# Redesigning a Three-Helix Minibinder Against a DUF4309 Domain

The target is a DUF4309 domain-containing protein from Eubacteriales, possibly one domain of a longer chain. The binder is an 80-residue minibinder built from three helices. All structures and outcomes below were computed, and none has been tested at the bench, so each effect is a model's prediction.

Target sequence: MLNQIMLSAQQGKGINCEFPAETTVIDTVKEKWGEPDKADYVSAAKGTYATYLKHSVVFGFNKGSQIFDVRSYDDSIKQVAMSKVKDVLGTPENAHSFVDEDMLVYKAGEKYQLLFIFPKATQQNPDPQISHYNVFYPEGTVNFMADDPGIKY

Starting binder sequence: GEKLRKARIKVATKALLAVIKLIKENASDEAIDEAQKPLIAALDKLSPGAIQLFQLRLTNAFTRGRPKNLKKKKKKKKNQ

Predicted complex (target, then binder):
Amino acid sequence: MLNQIMLSAQQGKGINCEFPAETTVIDTVKEKWGEPDKADYVSAAKGTYATYLKHSVVFGFNKGSQIFDVRSYDDSIKQVAMSKVKDVLGTPENAHSFVDEDMLVYKAGEKYQLLFIFPKATQQNPDPQISHYNVFYPEGTVNFMADDPGIKY
Amino acid sequence: GEKLRKARIKVATKALLAVIKLIKENASDEAIDEAQKPLIAALDKLSPGAIQLFQLRLTNAFTRGRPKNLKKKKKKKKNQ
């Protein structure tokens, strides 16, 4: 399962989602899947996030309607612990603990990132299970730049 | 330098938590949008990588499980 997720992410796709980041505009998704259950413009993120509950997928798209973020909330991954992700996929490119979430970042081909999101590890739950994952196309964001070398996560 | 960067991250974190709290409380779209203004101002002072982390966390709060009936709501947040 995790290896299949990585193979799909290298093509910009979530598992069970035919619409890759980068090359899909949101109108194409609407034509095939209909209107989303909700769409949120998030001003601090300068992106619109369309939720498809039936498919357990959220698409983030930019002003040009280009999808740059494919988020999967599929229940099939929620039994997979953080340690299992590292065992199967190896050392992540980056790992972050931020606010109430942990995140593992994997390079997915030359264009995409595969992000695994977890509840923050605690003493009571030191090896949390996946909440969701993102197939992320960083060049589709208005804030795309290389990380500042002085940033500590 | 490093002291200023940490202070800016603290300000942005406080602003982020305020927005997340309103989302979790199912506050109105208007209240949530207004709370984003101080967050935007705080983010403008951070590096692109730091901004991206804040944005990923914020947007996760929006995309999890909040029921919205689009045809019954009085207003929608504007598209870009």
């Amino acid at each position: 399962m995790l290896n299949q997720i990585m193979l799909s992410a290298q093509q910009g796709k979530g598992i069970n989602c035919e619409f890759p980041a980068e090359t899909t505009v949101i109108d194409t998704v609407k034509e095939k899947w209909g209107e989303p259950d909700k769409a949120d413009y998030v001003s601090a993120a300068k992106g619109t996030y369309a939720t498809y509950l039936k498919h357990s997928v959220v698409f983030g798209f930019n002003k040009g309607s280009q999808i740059f973020d494919v988020r999967s909330y599929d229940d099939s991954i929620k039994q997979v612990a953080m340690s299992k992700v590292k065992d199967v996929l190896g050392t992540p490119e980056n790992a972050h603990s931020f606010v109430d979430e942990d995140m593992l970042v994997y390079k997915a081909g030359e264009k995409y990132q595969l992000l695994f999101i977890f509840p923050k590890a605690t003493q009571q739950n030191p090896d949390p299970q996946i909440s969701h994952y993102n197939v992320f196309y960083p060049e589709g964001t208005v804030n795309f730049m290389a990380d500042d070398p002085g940033i500590k996560y | 330098g490093e002291k200023l960067r940490k202070a800016r991250i603290k300000v942005a974190t406080k602003a982020l938590l305020a927005v997340i709290k309103l989302i979790k409380e199912n506050a109105s779209d208007e209240a949530i949008d207004e709370a984003q203004k101080p967050l935007i101002a705080a983010l403008d002072k951070l590096s692109p990588g730091a901004i991206q982390l804040f944005q990923l966390r914020l947007t996760n709060a929006f995309t999890r499980g909040r029921p919205k009936n689009l045809k019954k709501k009085k207003k929608k947040k504007k598209n870009q």

The binding site on the target is mixed in character. Its strands offer a greasy, partly aromatic surface that includes F98, M103, L115 and F136. Around it lie charged and polar groups: K38, D40, R71, Y73, D100 and E101. To one side, a short helix presents the small residues S43, A44 and A45.

The starting binder met this surface mostly with helix 3. There L56 lay against target M103 and L115, R57 formed salt bridges with D100 and E101, and T59 and N60 reached polar groups. Helix 2 covered the small-residue helix through Q36, L39 and I40, while helix 1 added L16 against F98.

In each round, substitutions were made on the current lead, meaning the best design up to that point. Before reading each outcome, try to predict it from the chemistry.

## 1. Q36V

The first round replaced glutamine with valine at binder position 36, on helix 2. The substitution is expected to reduce affinity greatly, so the starting design remained the current lead. Q36 had used its side chain to hydrogen-bond with target S43 and with the backbone of S43 and A44. V36 made only slight contact with those two residues. The likely reason is that valine's hydrocarbon side chain cannot hydrogen-bond, which left the polar groups there without a partner.

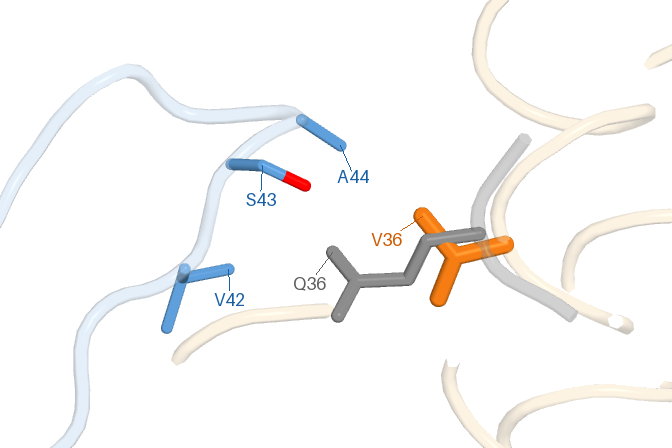
Close-up of Q36V near target residues V42, S43 and A44, with the old side chain in gray, the new one in orange and the target's residues in blue. In every panel, a dashed line is a polar contact in that particular model; some don't hold up in repeat predictions, and the text doesn't count them.

## 2. Q55S

Position 55, on helix 3, changed from glutamine to serine. This is expected to reduce affinity, and the lead did not change. Both side chains touched target A45 and hydrogen-bonded with N143. Only Q55 also hydrogen-bonded with the backbone of A44. Serine is polar but much shorter, so it probably could not cover both partners at once.

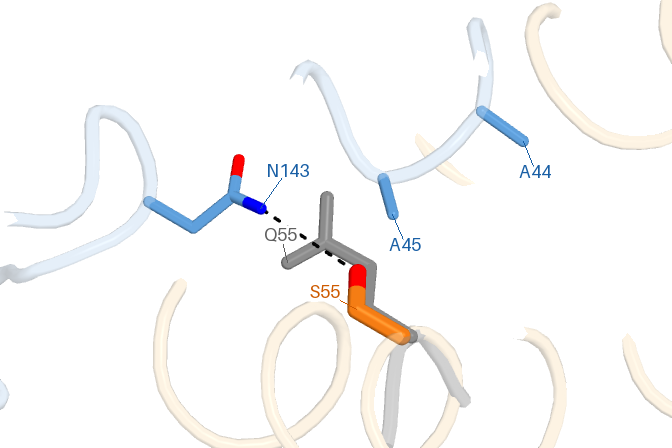
Close-up of Q55S near target residues A44, A45 and N143.

## 3. L39I

On helix 2, leucine 39 became isoleucine. Affinity is expected to fall, and the current lead stayed in place. L39 rested against target A44, and I39 did the same. The two side chains are equally greasy and equal in size, differing only in where they branch. The listed contacts therefore do not explain the loss.

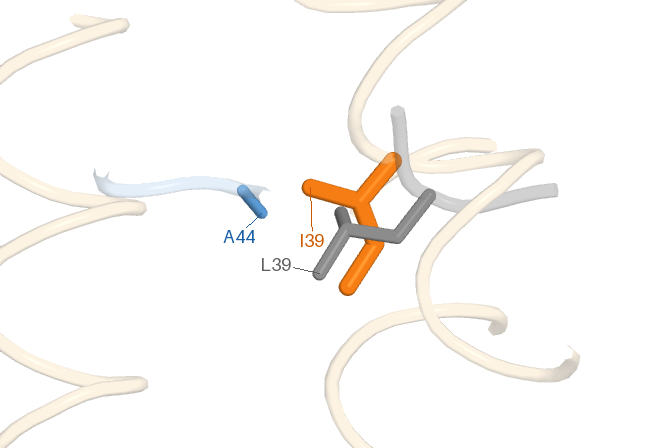
Close-up of L39I near target residue A44.

## 4. Q80F

This round put phenylalanine in place of glutamine at position 80, in the loop at the binder's end. Affinity is expected to stay about the same, so the substitution was not carried forward. Neither side chain held a lasting contact with the target, although the modelled pose shifted. A residue that does not engage the target has little direct means of changing binding, which fits the flat result.

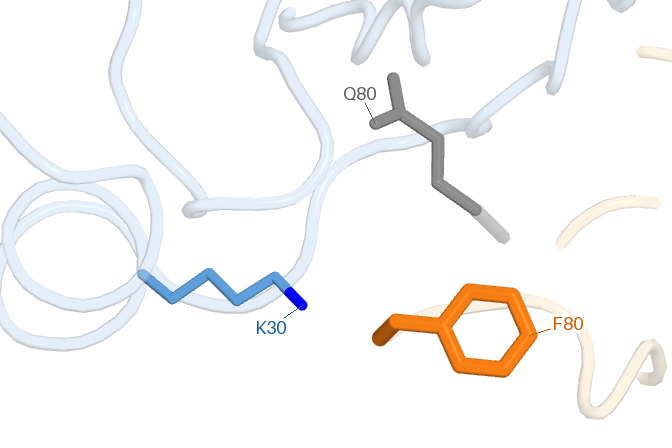
Close-up of Q80F near target residue K30, with the old binder laid onto the new pose.

## 5. K24Y + D33N

Two substitutions arrived together: lysine to tyrosine at position 24 on helix 1, and aspartate to asparagine at position 33 on helix 2. The pair is expected to reduce affinity sharply, and the lead was kept. K24 had only grazed target D100, and Y24 made no lasting contact. Position 33 had none before or after. The pose shifted, however, and contacts disappeared elsewhere: L56 with L115, R57's packing against E101, and N60's hydrogen bond to Y73. Both edits removed a charge, but the round cannot say which one mattered.

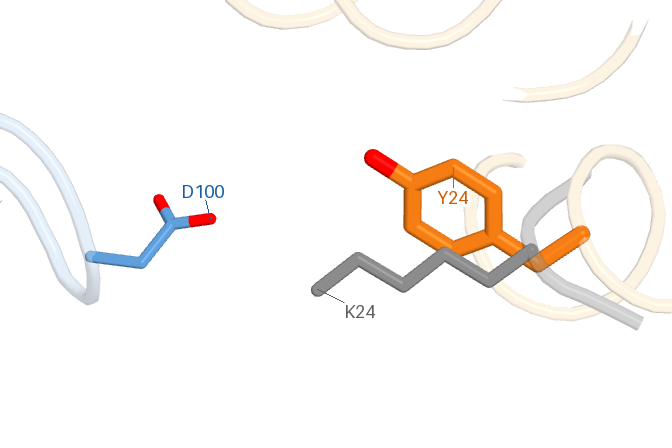
Close-up of K24Y near target residue D100.

## 6. L53M

Leucine 53 of the binder, on helix 3, was changed to methionine. Affinity is expected to be essentially unchanged, and the lead stood. L53 had packed against target H96; M53 kept that contact and added M103. Both side chains are nonpolar and similar in size, which probably explains why the swap was tolerated.

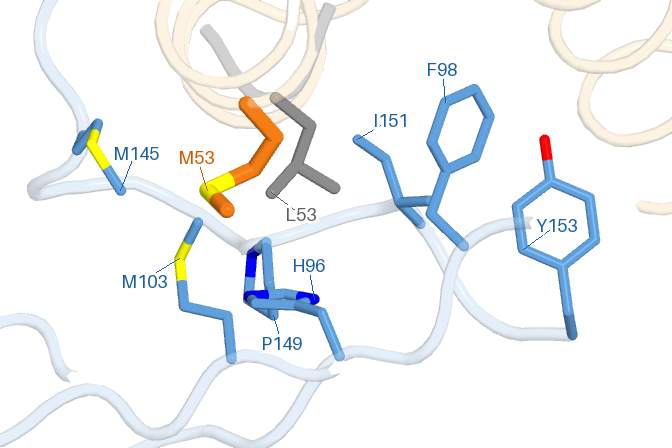
Close-up of L53M near target residues H96, F98, M103, M145, P149, I151 and Y153.

## 7. K68R

Position 68, on helix 3, went from lysine to arginine. No real change in affinity is expected, so K68 was retained. Lysine had made slight contact with target D40, whereas R68 lay against it more fully in a shifted pose. Both carry a positive charge beside an acidic residue, so the basic character of this spot was much the same either way.

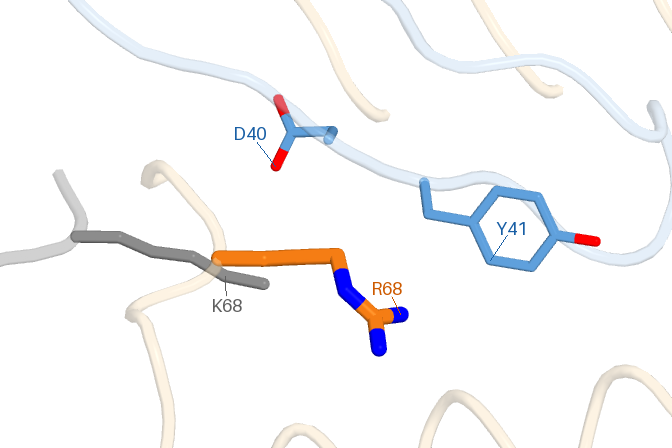
Close-up of K68R near target residues D40 and Y41, with the old binder laid onto the new pose.

## 8. T59V

Here valine replaced threonine at position 59, in the middle of helix 3. The substitution is expected to enhance affinity, and the design carrying V59 became the current lead. T59 had touched target V42 and Y49 and hydrogen-bonded with R71 through both its side chain and its backbone. V59 gave up those hydrogen bonds and lay against Y49 and R71. Nearby, N60 gained a hydrogen bond to R71 while losing one to Y73. One plausible reading is that a compact, nonpolar side chain suits this spot better than a hydroxyl.

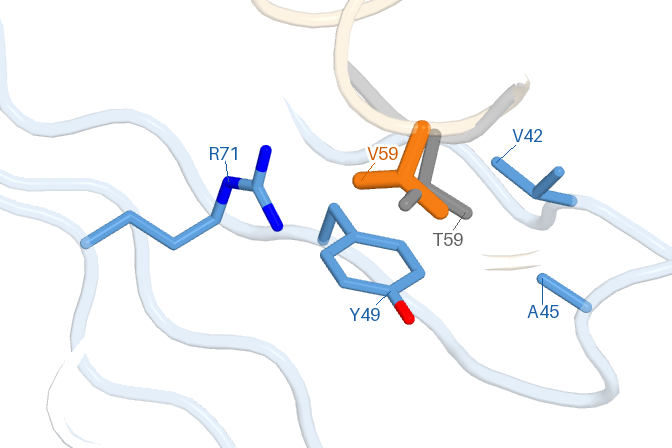
Close-up of T59V near target residues V42, A45, Y49 and R71.

## 9. L56K + N60A

Two helix 3 positions changed at once, leucine 56 to lysine and asparagine 60 to alanine. Together they are expected to reduce affinity greatly, and the V59 design remained the lead. L56 had packed against target L115 and F136, while N60 had hydrogen-bonded with R71, E101 and H132. The model could not place the new complex reliably, so there are no new contacts to interpret. The pair put a charge on a greasy surface and removed a hydrogen-bonding group, but the damage cannot be divided between them.

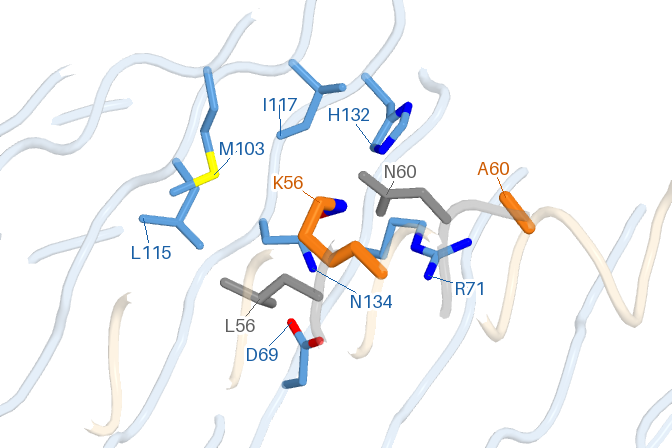
Close-up of L56K and N60A near target residues D69, R71, M103, L115, I117, H132 and N134.

## 10. I51E

Isoleucine 51, at the start of helix 3, became glutamate. Affinity is expected to hold steady, and the lead was unchanged. I51 had no lasting contact with the target, while E51 formed a salt bridge with target K46. In the same model, N60 lost its hydrogen bond to H132. The new ion pair may have brought little net benefit because charged groups must give up water to meet.

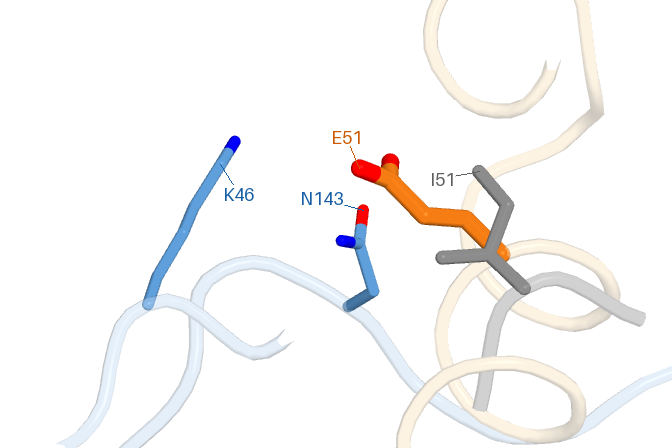
Close-up of I51E near target residues K46 and N143.

## 11. N60Q + F62Y

Asparagine 60 became glutamine and phenylalanine 62 became tyrosine, both on helix 3. The combination is expected to reduce affinity strongly, so neither was kept. Q60 still hydrogen-bonded with target R71 and H132 and picked up Y73, but it lost E101. Y62 touched D40 as well as V42, and its backbone hydrogen-bonded with K38. Elsewhere, the salt bridge between R64 and E101 and the contact between L56 and F136 both disappeared. Those losses fit the poor result, though neither substitution can be singled out.

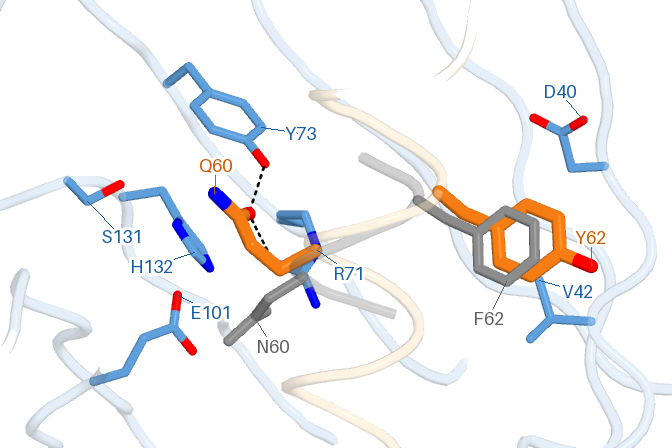
Close-up of N60Q and F62Y near target residues D40, V42, R71, Y73, E101, S131 and H132.

## 12. F62Q + P67R

This pair replaced phenylalanine 62 with glutamine and proline 67 with arginine, both on helix 3. It is expected to enhance affinity, and both substitutions were carried forward in a new current lead. F62 had packed against target V42, whereas Q62 made only light contact with V42 and D40. P67 had just brushed target L53; R67 lay along L53 and Y73. The longer arginine may have supplied useful reach, but the two effects were never separated.

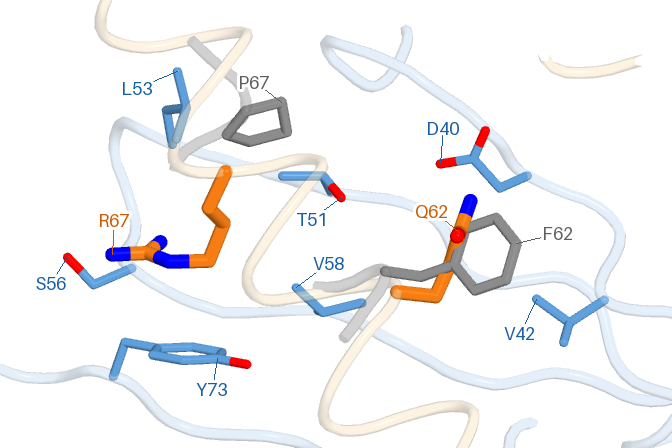
Close-up of F62Q and P67R near target residues D40, V42, T51, L53, S56, V58 and Y73.

## 13. L39M + K74R

Leucine 39 on helix 2 became methionine, and lysine 74 near the end of helix 3 became arginine. The pair is expected to reduce affinity greatly, leaving the lead as it was. L39 had packed against target A44, and K74 had no lasting contact. The changed design gave no reliable pose, so its contacts cannot be read. K74R keeps the positive charge, but that alone does not prove L39M responsible.

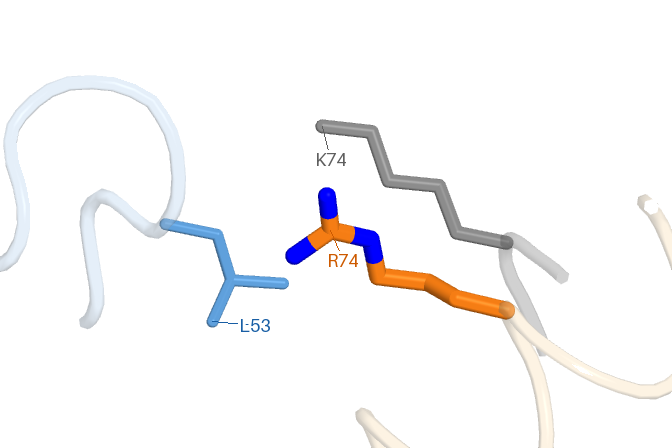
Close-up of K74R near target residue L53.

## 14. R66H

Arginine 66, on helix 3, was replaced by histidine. Affinity is expected to remain about level, and R66 stayed in the lead. R66 had formed a salt bridge with target D40 while sitting close to K38, which has the same charge. H66 touched both residues and hydrogen-bonded with D40. Keeping a polar link to D40 probably helped offset the loss of arginine's full charge.

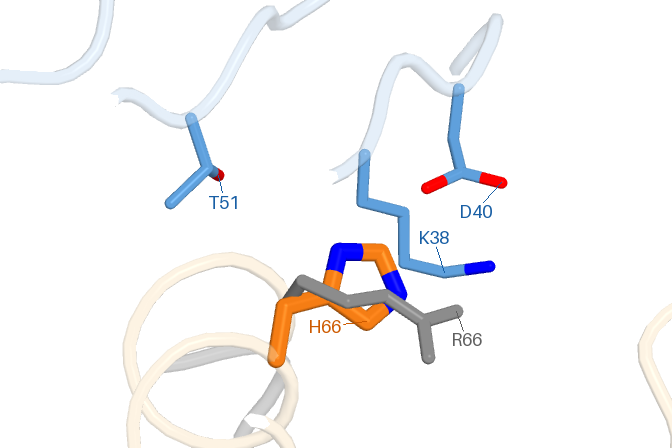
Close-up of R66H near target residues K38, D40 and T51.

## 15. L39Y

Position 39 changed again, this time from leucine to tyrosine. A large reduction in affinity is expected, and the lead kept L39. Leucine had packed against target A44, but the tyrosine version gave no trustworthy pose. Tyrosine is bulkier and carries a polar hydroxyl, and either feature may be a poor fit here.

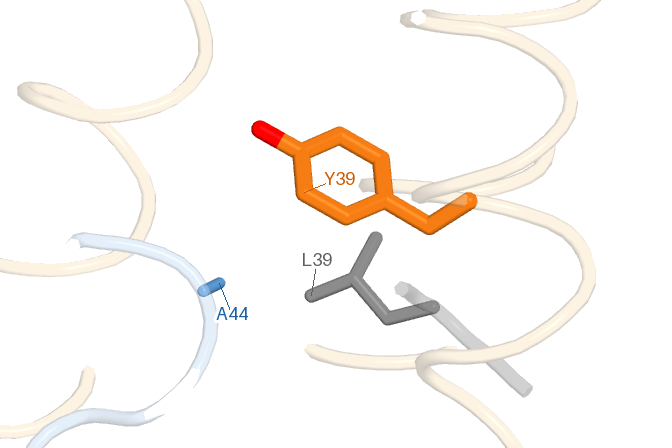
Close-up of L39Y near target residue A44.

## 16. Q52R

Glutamine 52, on helix 3, became arginine. This is expected to reduce affinity greatly, so the lead was not altered. Q52 had rested against target F136, while R52 held no lasting contact and the pose moved. Contacts from L17 to V99 and from N60 to I117 were lost as well. The added positive charge may be poorly suited to this part of the surface.

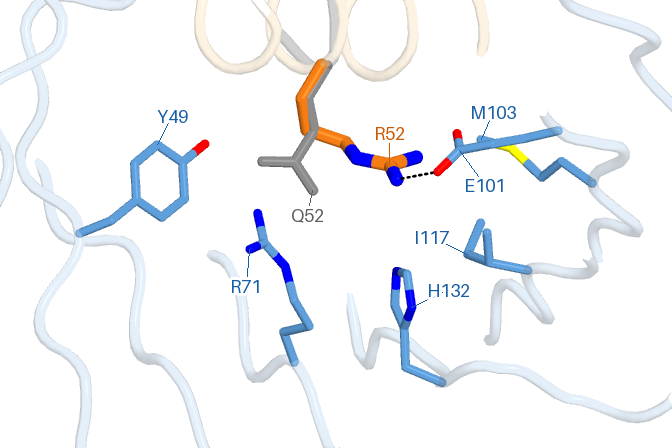
Close-up of Q52R near target residues Y49, R71, E101, M103, I117 and H132, with the old binder laid onto the new pose.

## 17. V59Y

The valine introduced earlier at position 59 was replaced by tyrosine. The substitution is expected to reduce affinity sharply, and V59 was retained. Valine had packed against target Y49 and R71; with tyrosine, no dependable pose emerged. The likely problem is size, since tyrosine is far larger than either valine or the original threonine.

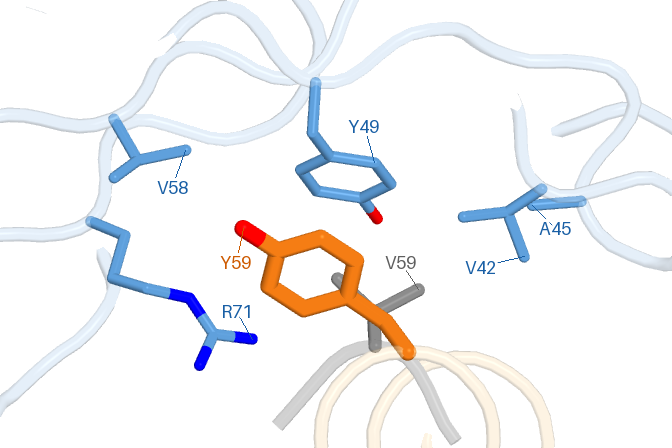
Close-up of V59Y near target residues V42, A45, Y49, V58 and R71.

## 18. R66V

Position 66 was revisited, with valine replacing arginine. Affinity is expected to drop, and the lead held. R66 had contacted target K38 and formed a salt bridge with D40. V66 lay against Y73 instead, in a shifted pose, and R64 lost its salt bridge with E101. Valine cannot pair with an acid, which probably explains why it fared worse than histidine.

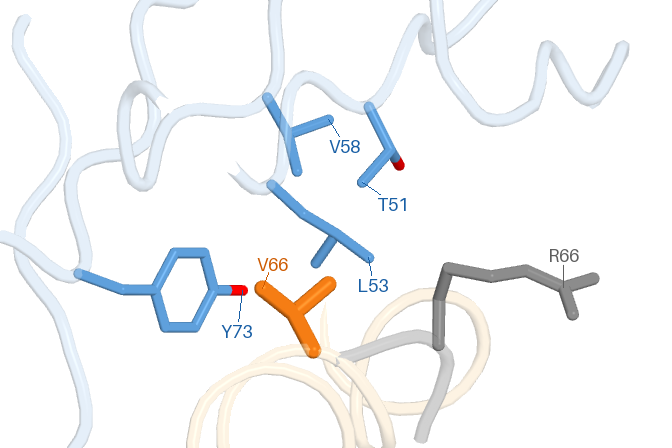
Close-up of R66V near target residues T51, L53, V58 and Y73, with the old binder laid onto the new pose.

## 19. L56W

Leucine 56, at the center of helix 3, became tryptophan. The substitution is expected to enhance affinity, and the W56 design became the current lead. Both side chains packed against target M103, L115 and F136. Around W56, F54 gained contact with F98, Q62 with V42, and R67 with V58. In exchange, K24 lost its salt bridge with D100, and Q52 lost its contact with F136. Tryptophan's larger aromatic surface probably covers this greasy patch more fully.

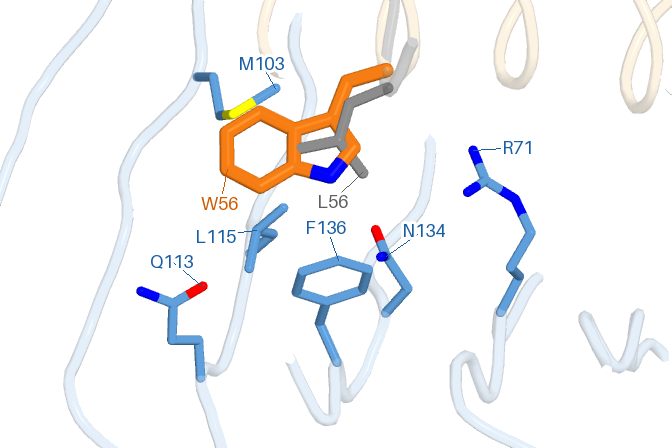
Close-up of L56W near target residues R71, M103, Q113, L115, N134 and F136.

## The overall best design

The last lead is the overall best. It combines L56W, T59V, F62Q and P67R, and it is expected to bind much more strongly than the starting design.

Final binder sequence: GEKLRKARIKVATKALLAVIKLIKENASDEAIDEAQKPLIAALDKLSPGAIQLFQWRLVNAQTRGRRKNLKKKKKKKKNQ

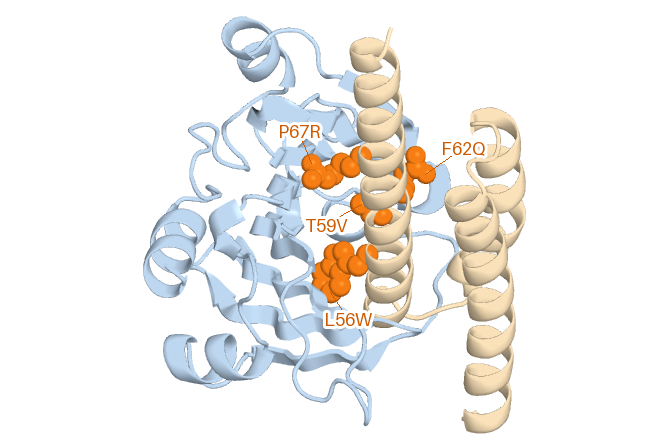
The whole final complex, with the target in pale blue, the binder in pale orange and the side chains that differ from the start shown as orange spheres.

## What this target wants from a binder

The predictions favor a helix 3 that is greasy at its center and polar around it. Position 56 faces target M103, L115 and F136, where a large aromatic side chain did best. Position 59, beside Y49 and R71, favors a small nonpolar residue: valine outperformed threonine, and tyrosine fared very badly.

Several polar positions also matter. Glutamine is favored at 36 and 55, where its side chain hydrogen-bonds with the target's small-residue helix. Position 66 favors a side chain that can engage D40, with arginine and histidine about equal and valine worse. N60 hydrogen-bonds with R71, E101 and H132 in the final model, and both rounds that changed it went badly. Each also changed a neighbor, so its own importance remains likely but unproven.

Leucine is the safest choice at 39. Isoleucine and tyrosine both lowered predicted affinity, and methionine failed in a pair. Q62 and R67 helped as a pair, so they are best kept together until tested apart.

The predictions advise against arginine at 52 and bulk at 59. They also warn against the K24Y and D33N pair, although its harmful member is unknown. Positions 51, 53, 68 and 80 tolerated the single substitutions tried, which makes them reasonable places to vary for other reasons. A final caution is that new contacts did not guarantee a gain: the salt bridge from E51 left predicted affinity unchanged, while T59V improved it despite losing hydrogen bonds.